The molybdopterin synthase sulfur carrier subunit from Acinetobacter poses a mixed chemical problem. At the site considered here, nonpolar side chains on its strands lie beside a loop that presents an aspartate, an arginine and a leucine in succession. An antibody has to cover greasy surface while leaving neighboring, opposite charges either paired or in water.

Target sequence: MQKISVQIEGFGAVTRWLPSDLQLEFDAPVHIAAVLEQLGQQYPQAQASIQQCACAIADRLVSRQDALNTDSSLVLLSPVAGG

Starting antibody Fv: VH: EVQLVESGGGLVQPGGSLRLSCAASGFNFSKSTMNWVRQAPGKGLEWVGEIRIFLGRLTTHYAESVKGRFTISRDDSKNSLYLQMNSLKTEDTAVYYCARLSDYLHFLYENYDYGAPWGQGTTVTVSS VL: DIVMTQTPLSLSVTPGQPASISCKSSQSLLLFDDTSALNWVLQKPGQSPQRLIYEGSNRDSGVPDRFSGSGSGTDFTLKISRVEAEDVGVYYCMQHKTLPTFGQGTKLEIK

Structure prediction before any mutation:
Amino acid sequence: MQKISVQIEGFGAVTRWLPSDLQLEFDAPVHIAAVLEQLGQQYPQAQASIQQCACAIADRLVSRQDALNTDSSLVLLSPVAGG
Amino acid sequence: EVQLVESGGGLVQPGGSLRLSCAASGFNFSKSTMNWVRQAPGKGLEWVGEIRIFLGRLTTHYAESVKGRFTISRDDSKNSLYLQMNSLKTEDTAVYYCARLSDYLHFLYENYDYGAPWGQGTTVTVSS
Amino acid sequence: DIVMTQTPLSLSVTPGQPASISCKSSQSLLLFDDTSALNWVLQKPGQSPQRLIYEGSNRDSGVPDRFSGSGSGTDFTLKISRVEAEDVGVYYCMQHKTLPTFGQGTKLEIK
């Protein structure tokens, strides 16, 4: 059983409901969807915003069905209007 | 109209250097991830590298076969993409294309630009 | 890296007959919005590559409707309902979910 640390970074509206420097621990592998479920349970006011976010690791968008196997920094991107 | 035009190809000896340019027009170059793709004679397409723009971050990634020898850069004021090729090998002989392989990131920002243009290619020959 | 495997690597077709090309990825190509990061690219003889299909099934502008893409996740198919002489060339699938990679190519010829 391998524990991994997932740091959560937010951009846009989702940041209203989440603390800075947020880190969660999971047994690997863990799907991104499961990370987001736990995040919403800890911060119920963020649930609607979390559901609207795109997710990224490093400089690439990822699917919520993708699994994390190592320590990761998960970026939550709120939808925005205009460029 | 959307265009990509490569230039700078030619004949060079092994160990030499060459700089390719790609002039872009007709789309929002400054918000686009750009790629170099090459094709050796009689072979398939091989991705060479990319220069990405993601949330204000600029990063480059390279195929293992060229890492450390090739450098991608861009000049958004000139709508130009560059490939600096150093320590060239005969295996680098190919037609080099610049291309936008994906416009996915633009869905989030309404400056969305659907398209995957390819240039016409420039030929690099590495031979003694 | 995500490995893209095309079958067949070569295809010889009588004009008017259908053609089918399979592309399989070593990992899921699904993006956050459940679209697939899978393009089909054609390189006609003496020409630059051009995209035919994006997101697995969407035809680019100007691509005839005899071309169709299907599949999701890891298994994708390009079909040509009736092959014409202008369809000759090499067909590549490619993914752009991670560092882009191409299949080996499928050369389509007319018998």

All structures here are computed, and each verdict on binding comes from a predicted score for the interface, not a measurement. Residues are numbered sequentially along each chain.

At the start, heavy-chain F54 and L55 cover nonpolar surface, while heavy-chain E50 and R52 pair with target R60 and D59, respectively. Heavy-chain L105 and light-chain F32 flank target L61, and light-chain K97 pairs with target D66. Each design is compared with the parent sequence, meaning the best so far.

## Design 1

With heavy-chain R57->Y and light-chain F32->Y, predicted binding is essentially unchanged. The arginine only grazes target A58, and its replacement finds no lasting partner. Light-chain Y32 rests on target A54 and L61 as the phenylalanine does, with no evident role for its hydroxyl. Neither replacement is kept.

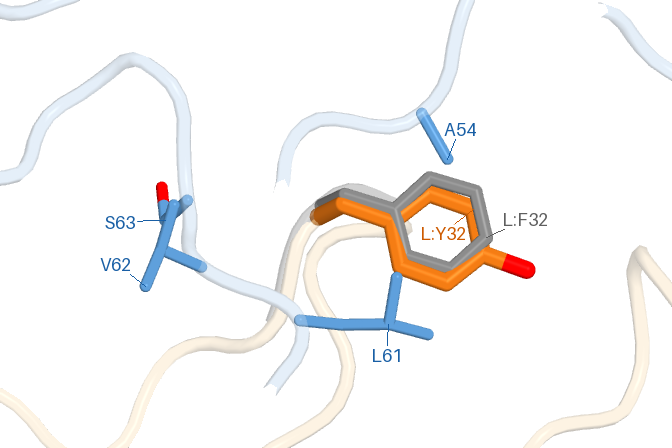
Light-chain F32->Y is shown with the old side chain in gray, the new in orange, and target A54, L61, V62 and S63 in blue. Dashes in these pictures mark polar contacts in a single prediction; the description keeps to bonds found in a majority of the models.

## Design 2

Heavy-chain S32->A and light-chain L30->V score about level with the parent sequence, which stays. Heavy-chain position 32 has no persistent contact in either form, and both aliphatic residues at light-chain position 30 merely brush target S63.

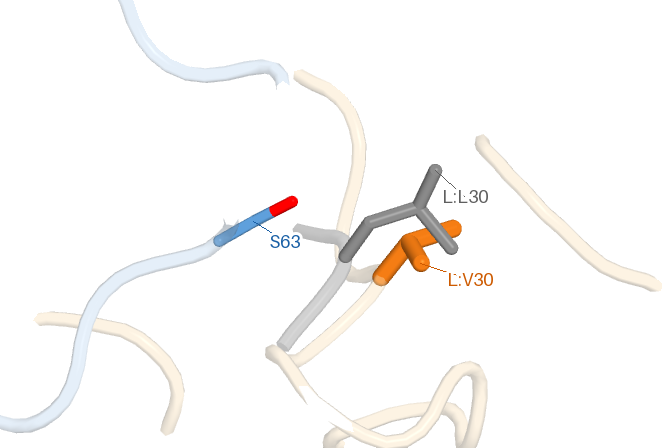
Light-chain L30->V is shown beside target S63.

## Design 3

Combining heavy-chain Y104->D with light-chain F32->Y is expected to enhance affinity, and both enter the parent sequence. Heavy-chain D104 settles against target L61, which the larger tyrosine hardly reaches. Light-chain Y32 retains the ring's contacts and adds a backbone hydrogen bond to target V62. Heavy-chain F107 also gains contact with target L61 and a backbone hydrogen bond to target V80.

Since F32->Y brings no gain in design 1, the aspartate may let CDR-H3 sit closer, although it is never tested alone.

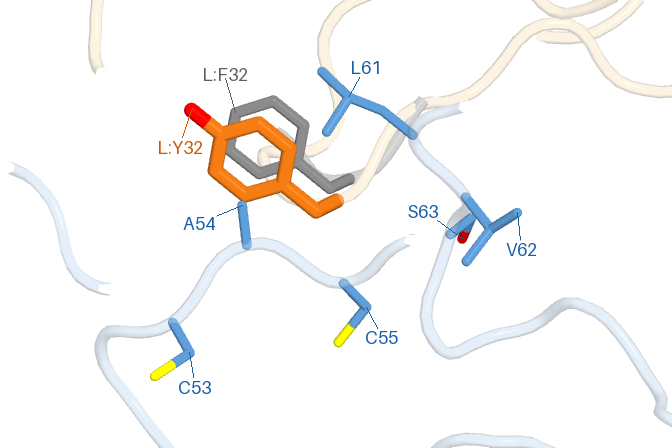
Light-chain F32->Y appears with target A54, L61, V62 and their neighbors.

## Design 4

Light-chain L31->R with Y32->I underperforms in silico and is set aside. Arginine gives up the leucine's contact with target L61. Isoleucine still meets target A54 but loses L61 and the backbone bond to V62, and heavy-chain L105 also leaves target L61. Uncovering this nonpolar side chain is a plausible cost.

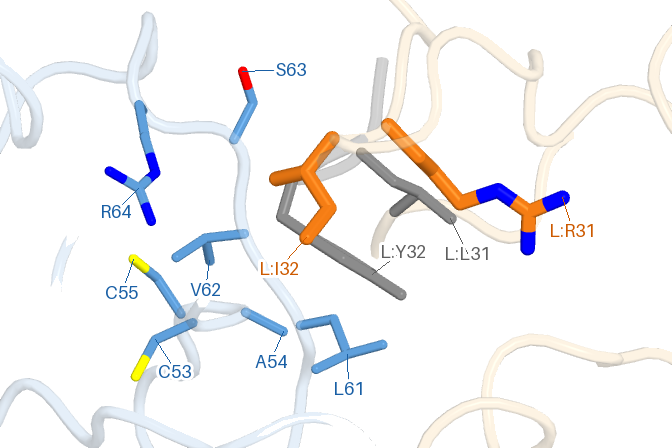
Light-chain L31->R and Y32->I are drawn near target A54, L61 and V62.

## Design 5

Light-chain L31->M and T98->P leave predicted binding about the same, so neither is adopted. Methionine, also nonpolar, preserves contact with target L61, and proline skims target R60 as threonine does. The backbone bond to target V62 and the salt bridge to target D66 both disappear, suggesting that neither is indispensable.

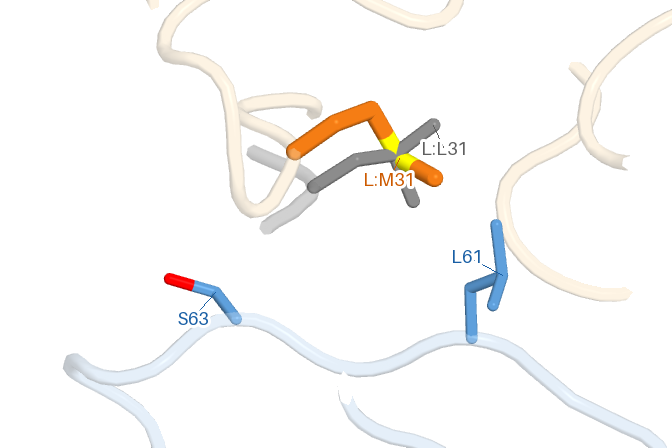
Light-chain L31->M is shown with target L61 and S63.

## Design 6

The light-chain pair Y32->P and T98->I is inferior by the score and is dropped. Proline touches target L61 and V62, but it has no amide hydrogen to donate, and the backbone bond to V62 is lost. Isoleucine remains marginal at target R60. Light-chain L31 leaves target L61 and heavy-chain F107 loses its bond to target V80, so proline's rigidity may disturb the wider fit.

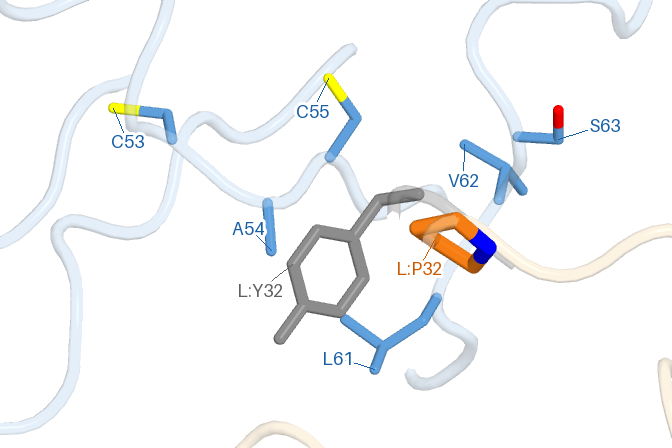
Light-chain Y32->P appears near target A54, L61 and V62.

## Design 7

Heavy-chain E50->G and L55->N are expected to reduce affinity sharply. In the parent sequence, which is retained, the glutamate pairs with target R60 and the leucine lies against target F11 and L77. Glycine cannot supply the charge, and asparagine is a polar match for an oily patch. The new complex cannot be modelled reliably, so either change could be responsible.

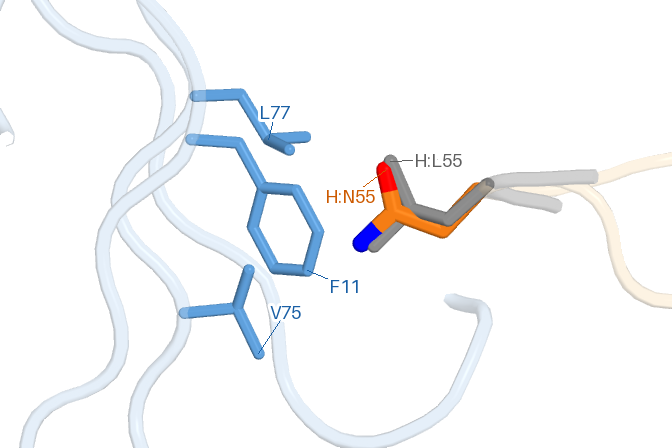
Heavy-chain L55->N is drawn with target F11, V75 and L77.

## Design 8

After heavy-chain L55->W and light-chain Y32->L, predicted binding is greatly reduced, and both are discarded. Tryptophan may be too bulky for the space by target F11 and L77, while leucine removes the ring lying on target A54 and L61. With no dependable placement of the antibody, these explanations remain conjecture.

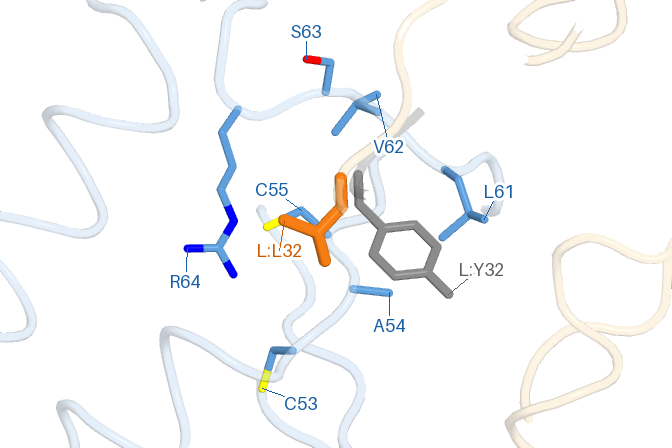
Light-chain Y32->L is shown near target A54, L61 and V62.

## Design 9

Heavy-chain R52->K and light-chain K97->R make little difference by the score. The lysine keeps the salt bridge and backbone hydrogen bond to target D59, and the arginine keeps the salt bridge to target D66. Either cation appears to serve at these positions, even with some nonpolar contact lost elsewhere. The parent sequence stands.

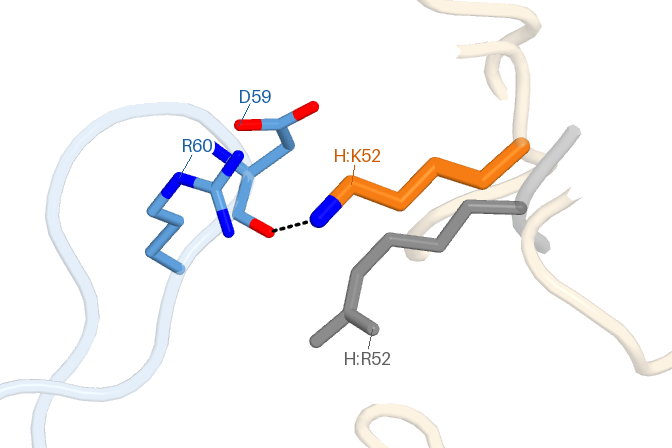
Heavy-chain R52->K appears beside target D59 and R60.

## Design 10

Together, heavy-chain L55->K and Y112->R are expected to hurt, and they are not kept. Lysine still touches target F11 and gains a salt bridge to target E9, but it releases L77. Position 112 has no stable contact before or after. Heavy-chain D104 and F107 and light-chain L31 all withdraw from target L61, so the new ion pair apparently fails to repay the lost packing.

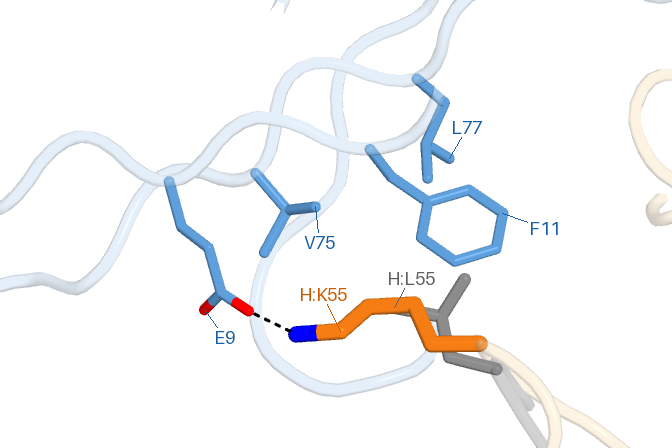
Heavy-chain L55->K is shown with target E9, F11, V75 and L77.

## Design 11

The design carrying heavy-chain F54->H and L105->F is far inferior by the score and is rejected. Heavy-chain F54 spans target A56, A58, D59 and L77, whereas the smaller, more polar histidine meets only D59. The new heavy-chain F105 reaches beyond target L61 to D59 and L77. That extra coverage may fail to replace the lost ring, or may itself crowd the site.

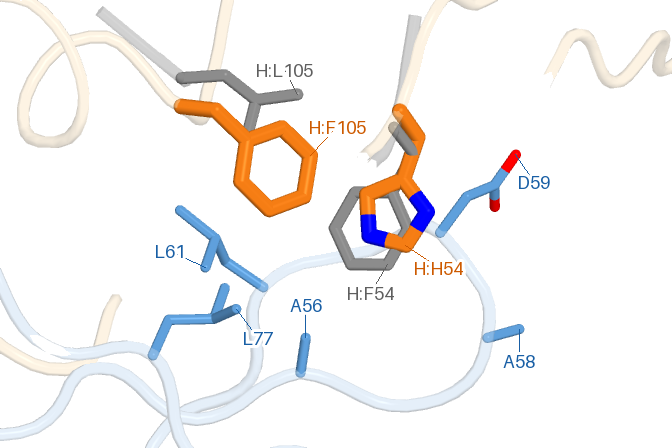
Heavy-chain F54->H and L105->F are drawn with target A56, A58, D59, L61 and L77.

## Design 12

Heavy-chain E50->W with light-chain T98->W performs much like the parent sequence in silico and does not displace it. The salt bridge to target R60 goes, but so does the glutamate's close approach to negatively charged target D59. Light-chain W98 now lies against both target residues. Relieved repulsion and added packing may offset the missing ion pair.

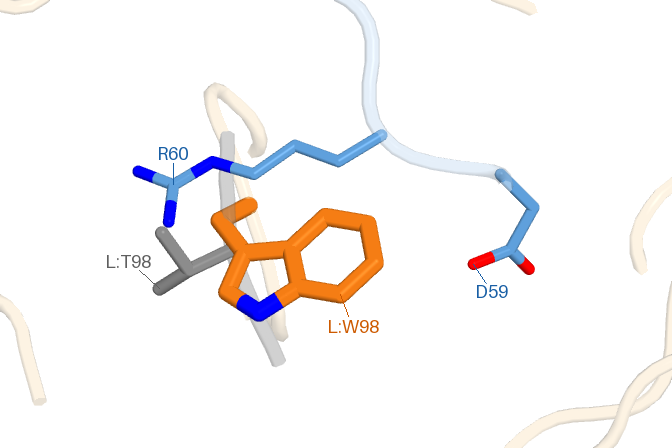
Light-chain T98->W is shown beside target D59 and R60.

## Design 13

Heavy-chain F54->R and L105->F underperform by a wide margin in silico and are abandoned. No trustworthy arrangement of the complex emerges. Arginine would bring charge to the largely nonpolar surface around target A56 and L77, a likely penalty. However, this design shares L105->F with design 11, so position 54 cannot take sole blame.

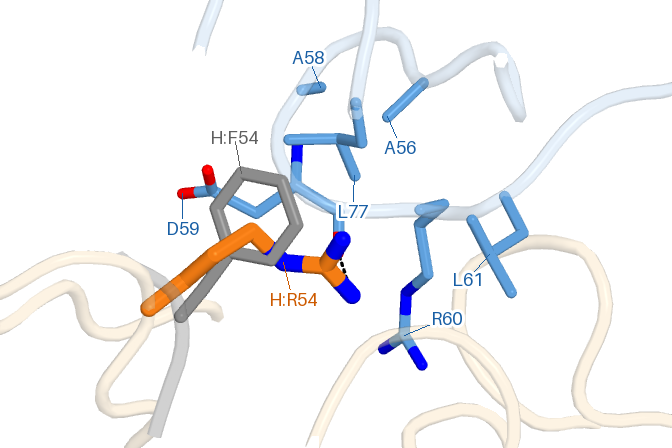
Heavy-chain F54->R appears near target A56, A58, D59 and L77.

## Design 14

With light-chain Y32->M and T35->V, predicted binding is improved, giving a new parent sequence. Methionine keeps only the tyrosine's contact with target A54, and position 35 makes no lasting contact in either form. Elsewhere, heavy-chain F54 shifts from target L77 to R60, heavy-chain L108 takes up L77, and light-chain L30 closes on target S63, while heavy-chain L105 leaves target L61. The local contacts do not explain the gain, which may come from this rearrangement.

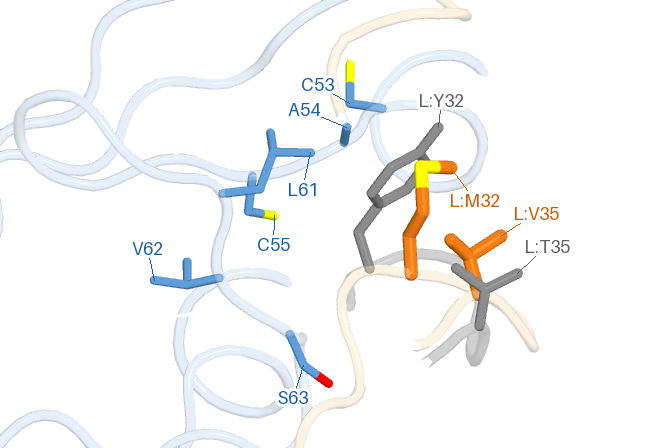
Light-chain Y32->M and T35->V are shown with target A54, L61, S63 and their neighbors.

## Design 15

Light-chain K97->Y and L99->Q are expected to reduce affinity and are not carried forward. Tyrosine turns the salt bridge with target D66 into a hydrogen bond, while position 99 stays at the fringe of target R60. Light-chain L30 also loses its hold on target S63. Removing the positive charge may matter, though design 5 tolerates losing the bridge itself.

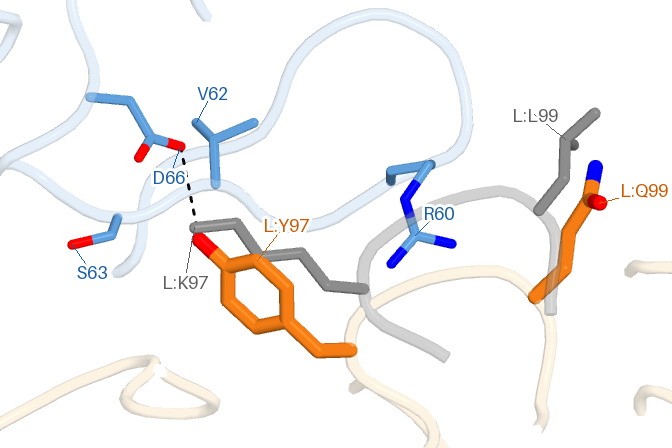
Light-chain K97->Y and L99->Q appear with target R60, V62, S63 and D66.

## Design 16

Light-chain M32->Y with T98->G is superior by the score and becomes the parent sequence. Tyrosine trades methionine's contact with target A54 for one with L61, while glycine gives up a backbone hydrogen bond to target R60. Heavy-chain F54 returns to target L77, heavy-chain L105 regains target L61, and heavy-chain F107 reaches target P79. Glycine's flexibility might ease this fit, but the two replacements are not separated.

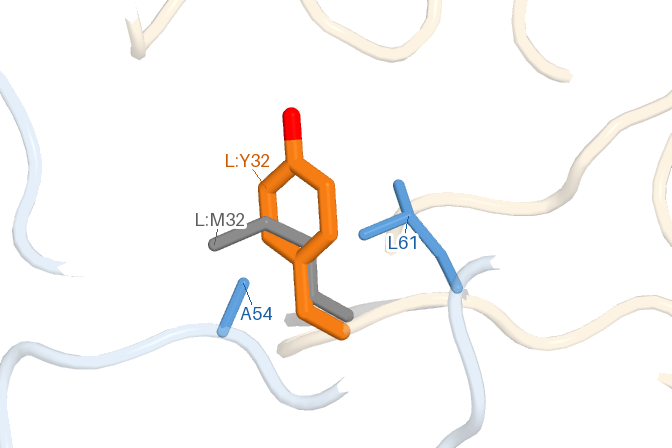
Light-chain M32->Y is drawn beside target A54 and L61.

## Design 17

Heavy-chain L108->I and light-chain Y32->F reduce predicted binding, so the parent sequence is retained. Where leucine only skims the surface, isoleucine meets target A54, L61 and L77 and forms a backbone hydrogen bond with V80. Light-chain F32 stays on target L61. Yet heavy-chain F54, L105 and F107 lose target L77, L61 and A54, respectively, so isoleucine may gain its contacts at its neighbors' expense.

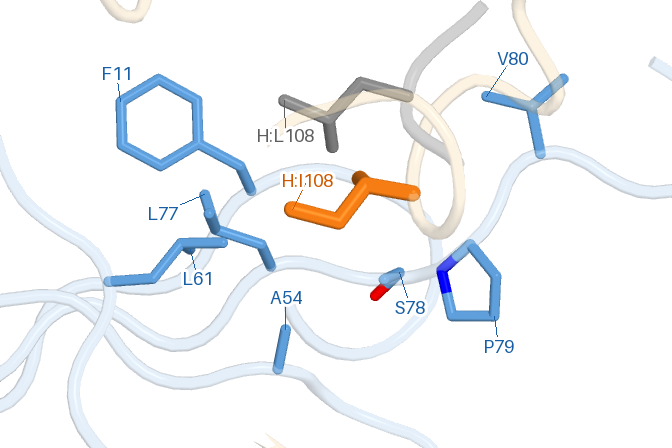
Heavy-chain L108->I is shown near target A54, L61, L77 and V80.

## What the predictions favor

Design 16 is the best overall and far outperforms the start in silico, with a confidently modelled interface. It carries heavy-chain Y104->D and light-chain F32->Y, T35->V and T98->G.

Final sequence: VH: EVQLVESGGGLVQPGGSLRLSCAASGFNFSKSTMNWVRQAPGKGLEWVGEIRIFLGRLTTHYAESVKGRFTISRDDSKNSLYLQMNSLKTEDTAVYYCARLSDDLHFLYENYDYGAPWGQGTTVTVSS VL: DIVMTQTPLSLSVTPGQPASISCKSSQSLLLYDDVSALNWVLQKPGQSPQRLIYEGSNRDSGVPDRFSGSGSGTDFTLKISRVEAEDVGVYYCMQHKGLPTFGQGTKLEIK

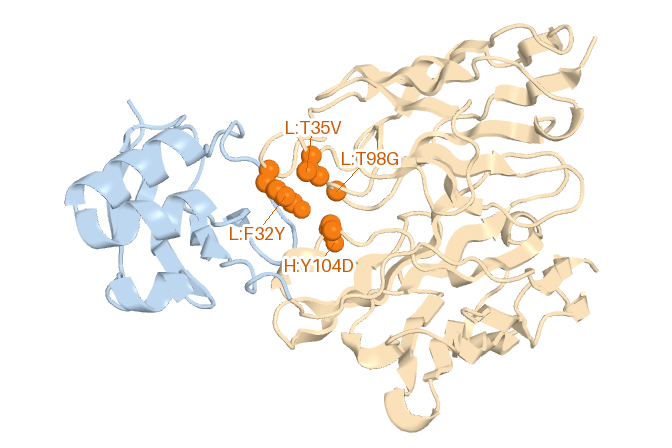
The final complex shows the target in pale blue and the antibody in pale orange, with side chains that differ from the start as orange spheres.

Because replacements come in pairs, preferences at single positions are inferences. The predictions chiefly favor well-fitted nonpolar coverage: phenylalanine at heavy-chain 54 over target A56 and L77, and leucine at heavy-chain 55 against target F11 and L77. Target L61 is enclosed by heavy-chain D104, L105 and F107 and light-chain L31 and Y32. Methionine can serve at either of those light-chain positions, and light-chain V35 and G98 accompany predicted gains despite little direct contact.

Around this core, the favored designs keep a cation at heavy-chain 52 and hydrogen-bonding heavy-chain T59 and H61 by target D59, plus a cation at light-chain 97 by target D66. The salt bridge from heavy-chain E50 appears replaceable. The predictions disfavor designs with polar or charged residues at heavy-chain 54 or 55 or light-chain 31, bulky rings at heavy-chain 55 or 105, or isoleucine or proline at light-chain 32, and they warn against counting a new contact as a gain before checking what its neighbors lose.